# Side-chain changes in a nanobody directed at a Bacillaceae methyltransferase

Target methyltransferase: MNEQEYDHLLGVETTGIQDWSLHLAQYHPYEATPYQALDTLFREYESSRMIHLVDYGCGKGRLLFYLHHRFGLSGTGIEVSKKRCDEAEANLGRYRERTEGALDHIQFTCCPAETYQVHSRDHCFYFFNPFAVHIFKKVVGQILTSVKQHPRSVDLILYYPSLDYLEFLETHTSFEMLKEIQVVDWYEQNKNERFLIYRI

Starting nanobody: QVQLQESGGGLVQPGGSLRLSCAASGSISNIASMGWYRQTPGNQRELVATIFKSRVTAYADSLKGRFTISRENAENTVYLQMNSLKPEDTAIYYCKYYVPLDEWSDEEYWGQGTQVTVSS

The two are predicted to dock like this:
Amino acid sequence: MNEQEYDHLLGVETTGIQDWSLHLAQYHPYEATPYQALDTLFREYESSRMIHLVDYGCGKGRLLFYLHHRFGLSGTGIEVSKKRCDEAEANLGRYRERTEGALDHIQFTCCPAETYQVHSRDHCFYFFNPFAVHIFKKVVGQILTSVKQHPRSVDLILYYPSLDYLEFLETHTSFEMLKEIQVVDWYEQNKNERFLIYRI
Amino acid sequence: QVQLQESGGGLVQPGGSLRLSCAASGSISNIASMGWYRQTPGNQRELVATIFKSRVTAYADSLKGRFTISRENAENTVYLQMNSLKPEDTAIYYCKYYVPLDEWSDEEYWGQGTQVTVSS
């Protein structure tokens, strides 16, 4: 199923690259995680671990709709761009028209990532290079603070991980690399086409 | 003082292969990562590949899967296997070892560099 067919199945519009925002001029253009990559991830990653997923830099919300559709899982999308937040909410409205039970499972929060207050239900945190590493460090610090206050095991899932994210996790945190999941057919041409899963 | 020494560079035809290695002349503990960088005249050093103690790897996007980094367990040696070499890969290749010391300081060790020349 191609990207547009999958979007049509879910009743959402998540395909395509977003324009730069003024505040995000140093970030890469937003792209949703390809559906083929998500399919690869969830053949090997046990969805029962997720309980509630936080998608940092969620854009138009693809990951959350994908997870609810496949697994009935709940999640929160964090997005700093008001334009992308509005598009995610429009997609949520369309998704709810086609799918019962979505009302209380999917939430979008329009805020800078470092201002999101991690909840004790949040067990899985997803990153597709959403922001500069200094923001990533603050976000991981908030996750670790939450785990200290409410002891639990949590996972970080990184798609197409950048060197500076890995350098921070490997050298300045107690997160341990649990699994590398290579995107079938893409990894051989580009070794960054993978998911790295870190657990504490 | 610890010194890093690269080897395996040289002249190669387009489409050829080279294997770079890097070893330290002394004891280094707590090496968090070992990596390769390259530099052409007038430009800054750019990342080629890094391998962490966990053996997680990271590569520059421009390599498109042509290079493979690995490390040898016993002697803290790092390798770069370079396949399908192109003229644009011509550069001085430096190895780098990264050692975090504490929350506020770290050490970077750099080799002297080895020339790789890909010529028609």

The site on the target combined a helical surface (Leu163, Leu166, Glu167, Glu170, Thr171, His172), strand residues (Met177, Arg194, Leu196) and loops (Tyr160 to Ser162, Asn190 to Asn192). The starting binder met it mainly through CDR2, with further contacts from the framework and CDR3. All structures and binding outcomes here were computed, and none was measured experimentally. Residues are numbered sequentially along each chain, not by an antibody convention. Each round modified the best design so far, called the parent sequence.

## Round 1

Relative to the parent sequence, the binder with Ala58Phe and Asp106Glu was predicted to bind better. In CDR2, Ala58 had reached only the target's Leu163, whereas the phenyl ring also covered Ser162 and Leu166. Binder position 106, in CDR3, made no stable contact before or after, so greater burial of the leucines was the likelier cause. Both changes were carried forward.

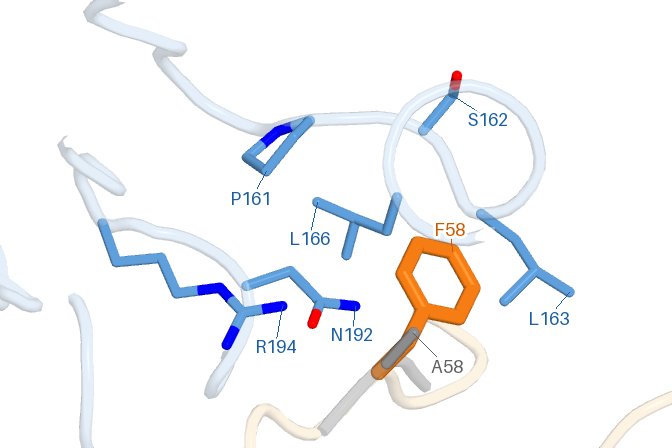
Ala58Phe beside target Ser162, Leu163 and Leu166, with the old side chain gray, the new one orange and target residues blue. Dashes in these pictures mark polar contacts in a single prediction; the text goes by what most predictions agree on, which may be fewer bonds.

## Round 2

Introducing Phe52Tyr, Ser54Tyr and Phe58Asp produced a large predicted loss of binding, and no reliable pose emerged. In the parent's CDR2, Phe52 lay against the target's Leu163, Leu166, Glu167 and Glu170, while Ser54 hydrogen-bonded to Glu170. Placing a carboxylate beside the leucines was plausibly costly, although its effect could not be separated from the others. The parent was kept.

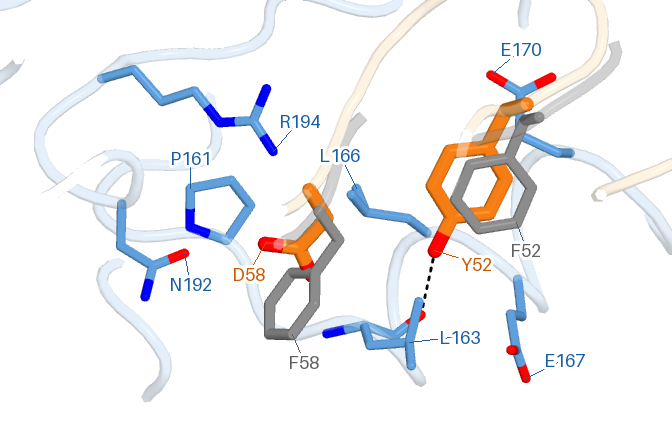
Phe52Tyr and Phe58Asp with target Leu163, Leu166, Glu167 and Glu170.

## Round 3

As for Ala32Leu, Tyr59His and Tyr98Lys, the binder ended up with better predicted binding. Leu32 in CDR1 rested on the target's Thr171, which alanine had only grazed. Lys98 in CDR3 gave up tyrosine's contact with Thr171 and lightly brushed Glu167, while His59 remained against the target's Lys191. The binder's Glu106 also gained a hydrogen bond to the target's His172. No single change could be credited, and all three entered the parent sequence.

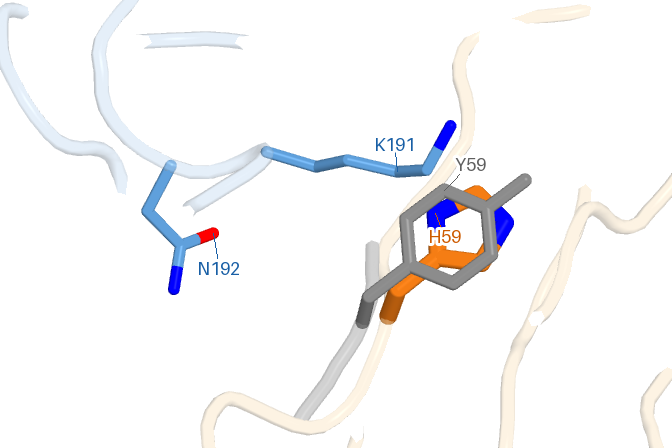
Tyr59His with target Lys191 and Asn192.

## Round 4

For Leu32Gly, Phe52Lys and Phe58Ser, computed binding was far lower, and the complex could not be placed with confidence. The changes removed the binder's leucine from the target's Thr171 and both rings from Leu163 and Leu166, probably leaving too little nonpolar contact. The variant was discarded.

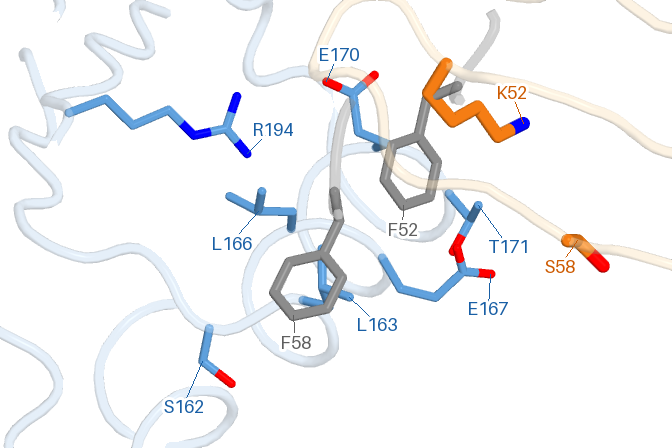
Phe52Lys and Phe58Ser with target Leu163, Leu166, Glu167 and Glu170.

## Round 5

With Phe52Arg, Thr57Asp and Phe58Val in place, the binder was predicted to underperform the parent by a wide margin, and its pose was uncertain. Arginine might have paired with the target's glutamates, and aspartate with Arg194, to which Thr57 had made a backbone hydrogen bond. Such complementary charges apparently could not replace two aromatic rings, and the parent stood.

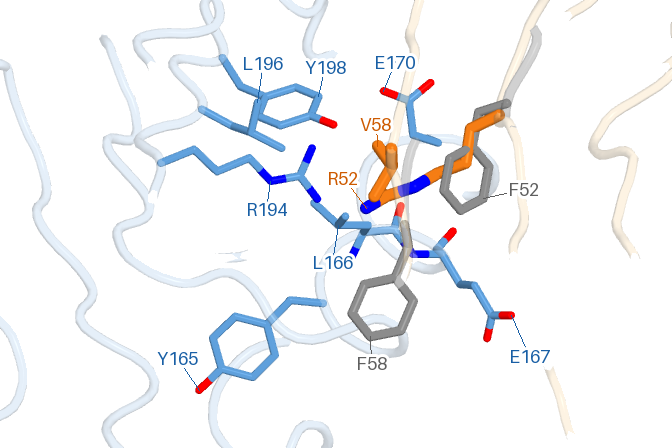
Phe52Arg and Phe58Val, laid onto the parent's pose, with target Leu166, Glu167, Glu170 and Arg194.

## Round 6

Relative to the parent sequence, Phe52Val with His59Trp was expected to bind far worse. Val52 still touched the target's Glu167 and Glu170 but reached neither leucine, and the binder's Phe58 lost Leu166. Trp59 stayed on Lys191 and added a backbone hydrogen bond to Asn192, while CDR3 gained contacts with Glu167 and His172. Uncovering the leucines seemingly outweighed these gains, and the pair was dropped.

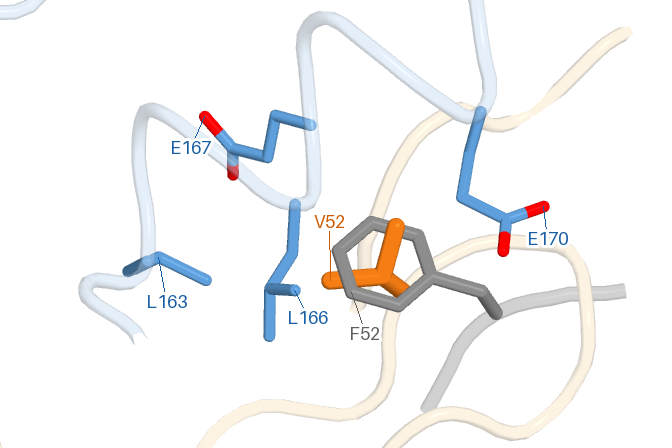
Phe52Val with target Leu163, Leu166, Glu167 and Glu170.

## Round 7

When the binder took on Thr50Ala and Phe52Asp, the result was a large predicted loss, with no dependable pose. Both original CDR2 residues had touched the target's Leu163. Aspartate offered little nonpolar surface and may also have been repelled by Glu167 and Glu170. Neither change was retained.

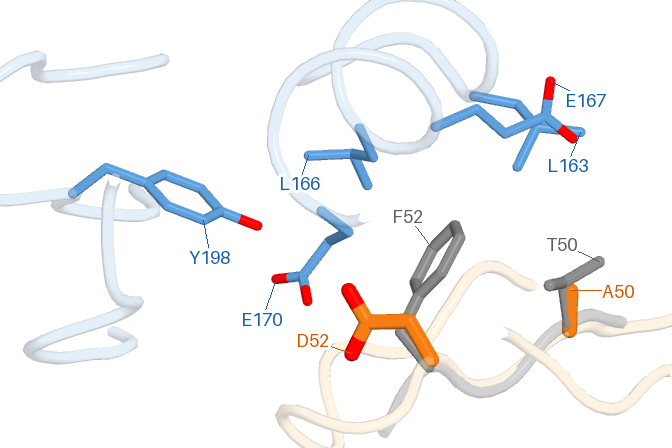
Thr50Ala and Phe52Asp, laid onto the parent's pose, with target Leu163, Glu167 and Glu170.

## Round 8

As for Thr50Leu and His59Met, the binder ended up with worse modelled binding. The new residues kept their respective target partners, Leu163 and Lys191, but Phe52 lost Leu163 and Phe58 lost Leu166. The bulkier leucine may have displaced the binder's rings, so added hydrophobicity brought no net benefit. The parent was unchanged.

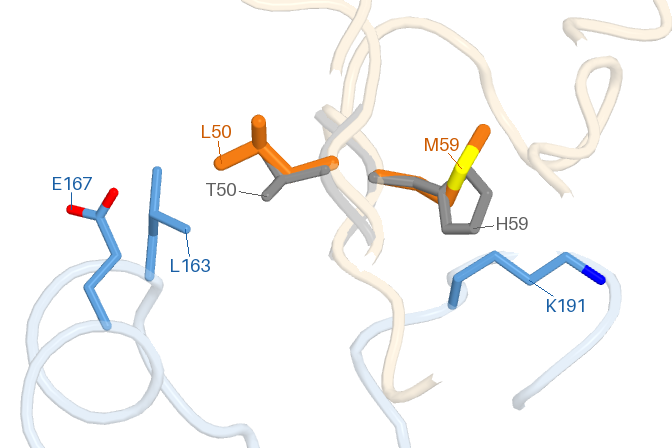
Thr50Leu and His59Met with target Leu163, Glu167 and Lys191.

## Round 9

For Leu32Ala, Thr57Asn and Phe58Gln, predicted binding was much lower. Ala32 still met the target's Thr171, and Asn57 kept the backbone bond to Arg194. Gln58 hydrogen-bonded to the backbone of target Pro161 and Leu163 but no longer covered Leu166. The binder also lost its His59 contact with Lys191 and its Asp61 bond to Tyr160, while gaining CDR3 contacts with His172. The new polar bonds appeared to be a poor exchange, and the variant was set aside.

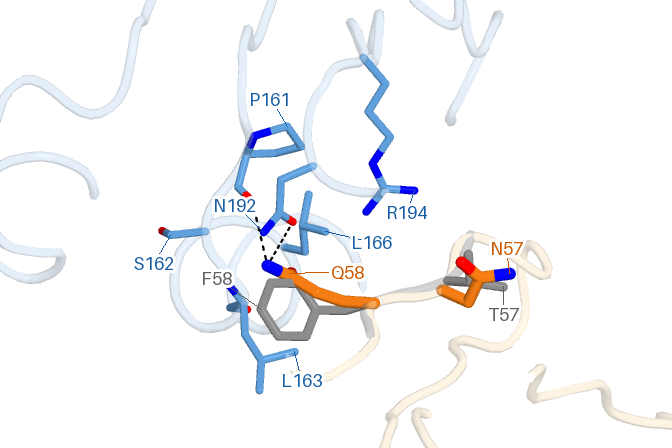
Thr57Asn and Phe58Gln with target Pro161, Leu163, Leu166 and Arg194.

## Round 10

With Phe52Lys and Phe58Trp in place, the binder fell far below the parent in predicted binding and had no trustworthy pose. A larger ring at binder position 58 did not compensate for replacing Phe52 over the target's leucines, although tryptophan might itself have fitted poorly. Both changes were rejected.

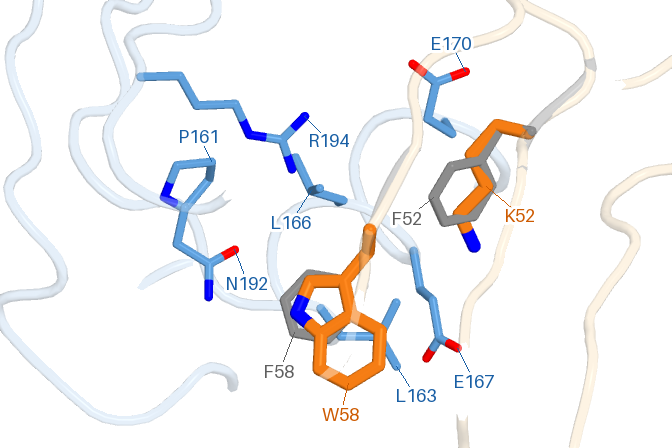
Phe52Lys and Phe58Trp, laid onto the parent's pose, with target Leu163, Leu166, Glu167 and Glu170.

## Round 11

Relative to the parent sequence, Ser54Gly, Val56Gly and Thr57Leu gave far worse predicted binding and an unresolved pose. Both phenylalanines remained, but the glycines removed the hydroxyl that bonded to the target's Glu170 and the side chain that rested on Met177. They may also have loosened CDR2. The parent was retained.

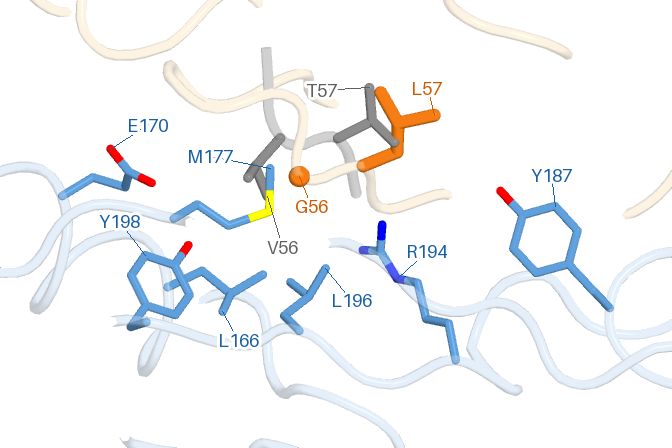
Val56Gly and Thr57Leu with target Met177, Arg194 and Leu196.

## Round 12

Adopting Thr57Trp, Phe58Leu and His59Trp brought a large computed loss of binding, without a credible pose. These consecutive binder positions had faced the target's Arg194, the leucine pair and Lys191, respectively. Two bulky indoles flanking a smaller central residue may have spoiled the fit. None was carried forward.

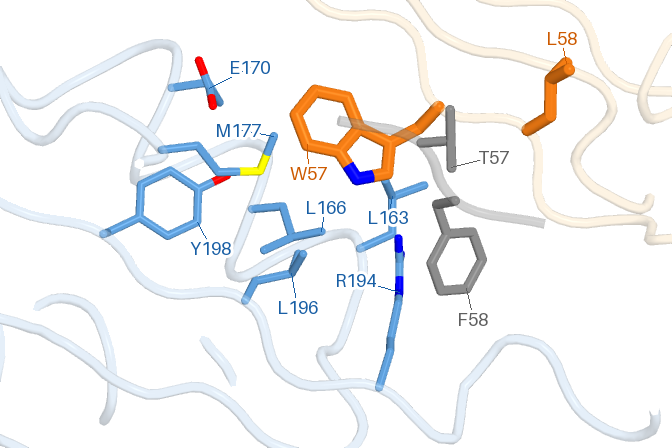
Thr57Trp and Phe58Leu with target Leu163, Leu166 and Arg194.

## Round 13

As for Ile31Val and Phe58Tyr, the binder was predicted to bind about as well as before. Position 31 in CDR1 had no persistent target contact in either form. Tyr58 covered the target's Ser162, Leu163 and Leu166 as phenylalanine had, suggesting that the ring mattered and the hydroxyl was tolerated. The parent remained in place.

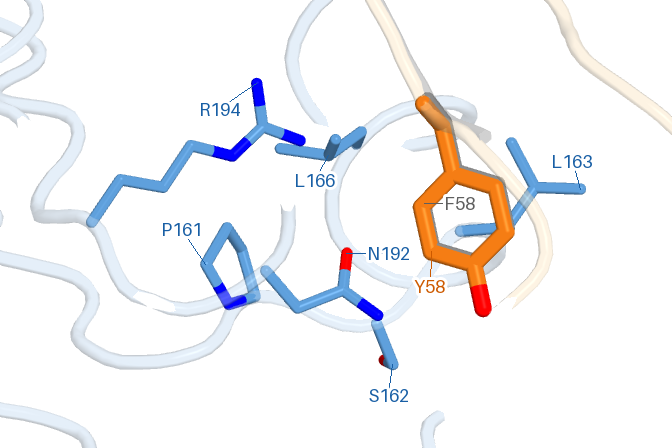
Phe58Tyr with target Ser162, Leu163 and Leu166.

## Round 14

For Val56Trp and Thr57Asp, expected binding was far lower, and no pose was well defined. Tryptophan may have been too large for valine's place against the target's Met177. Aspartate, despite the nearby Arg194, may have disturbed the backbone geometry behind the hydrogen bond of Thr57. The pair was discarded.

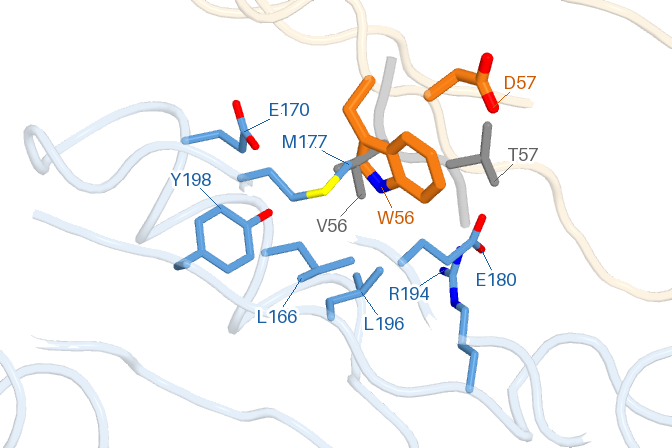
Val56Trp and Thr57Asp with target Met177, Arg194 and Leu196.

## Round 15

With Phe52Met, Thr57His and Glu106Gly in place, the binder greatly underperformed the parent in the prediction and lacked a reliable pose. Methionine was nonpolar but offered no flat face to the target's helix, and glycine removed the carboxylate available to His172. Their effects could not be distinguished from that of replacing Thr57 beside Arg194. The parent stood.

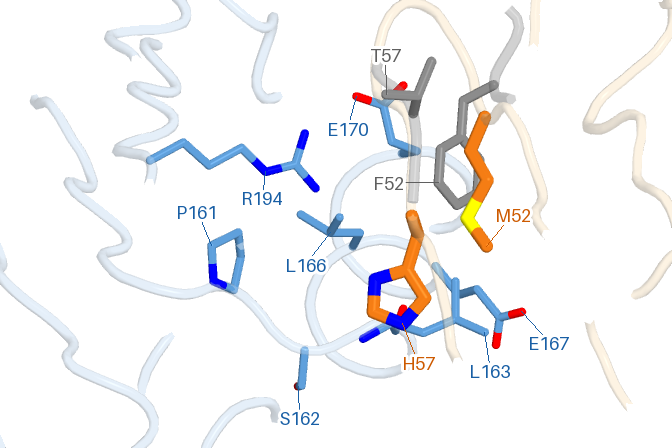
Phe52Met and Thr57His, laid onto the parent's pose, with target Leu163, Leu166, Glu170 and Arg194.

## Round 16

Relative to the parent sequence, Leu32Val, Val56Leu and Phe58Met were predicted to bind far worse. Val32 and Met58 kept their predecessors' target partners, while Leu56 moved from Met177 to Leu166 and Leu196. The binder's His59 lost Lys191, and its Glu103 gained a backbone bond to His172. These modest shifts did not readily explain so large a loss. The changes were not kept.

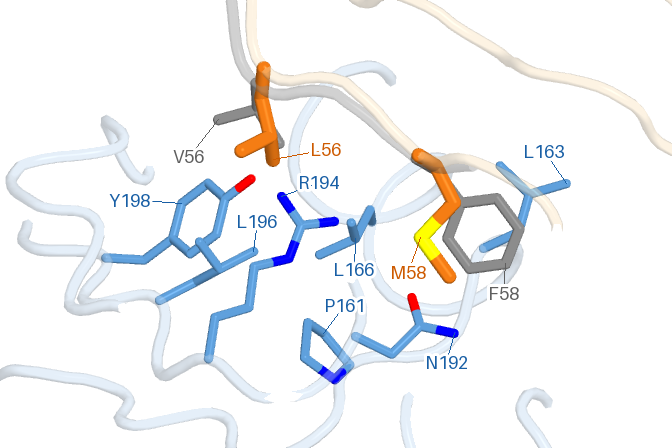
Val56Leu and Phe58Met with target Leu163, Leu166 and Leu196.

## Round 17

When the binder took on Ser54Arg and Phe58Leu, the result was a large predicted loss and an uncertain pose. Arginine could in principle have paired with the target's Glu170, but may have been too long for serine's place. Leucine, meanwhile, offered less surface than the ring to Leu163 and Leu166. The parent was kept.

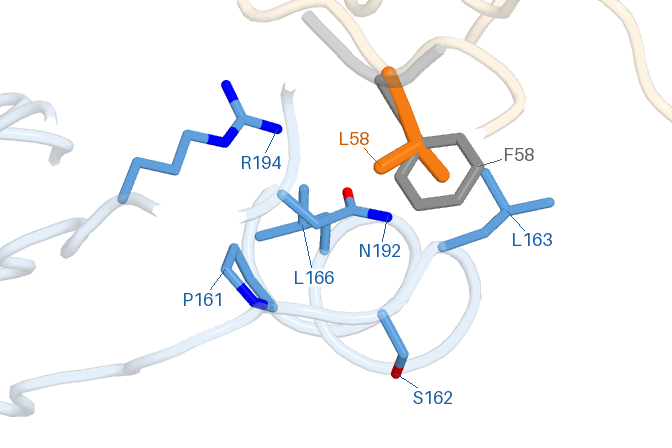
Phe58Leu with target Ser162, Leu163 and Leu166.

## The final design and the preferences of the site

The best design was the one reached in round 3, carrying Ala32Leu, Ala58Phe, Tyr59His, Tyr98Lys and Asp106Glu. It was predicted to bind far better than the starting nanobody, and its interface was modelled with confidence.

Final nanobody: QVQLQESGGGLVQPGGSLRLSCAASGSISNILSMGWYRQTPGNQRELVATIFKSRVTFHADSLKGRFTISRENAENTVYLQMNSLKPEDTAIYYCKYKVPLDEWSEEEYWGQGTQVTVSS

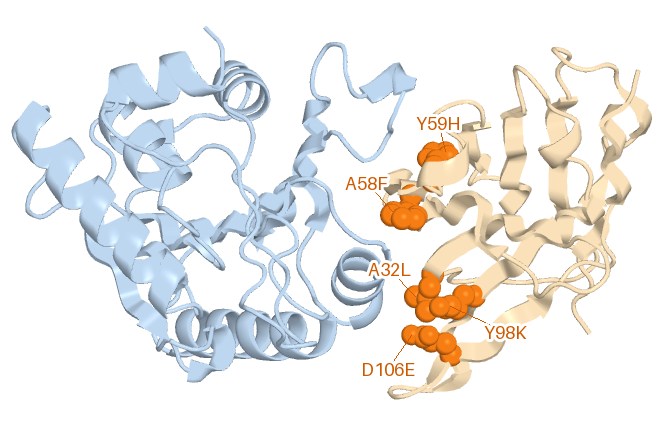
The whole final complex, with the target pale blue, the binder pale orange and the side chains that differ from the start as orange spheres.

The predictions favored two aromatic rings over the target's Leu163 and Leu166: phenylalanine at binder position 52, and phenylalanine or tyrosine at 58. Around them they favored compact residues, with Thr50 on Leu163, Ser54 bonded to Glu170, Val56 on Met177 and Thr57 holding the backbone bond to Arg194. At the margins, the binder's Leu32 met Thr171, His59 met Lys191, Asp61 bonded to Tyr160 and Asn192, and Glu106 bonded to His172.

The predictions disfavored charged, small polar or aliphatic replacements for either ring, even where the target offered an opposite charge or a new hydrogen bond. They also disfavored added bulk at binder positions 50, 54, 56 and 57, and glycines within CDR2. Because every round combined changes, these preferences were inferred from patterns across variants rather than established for single residues.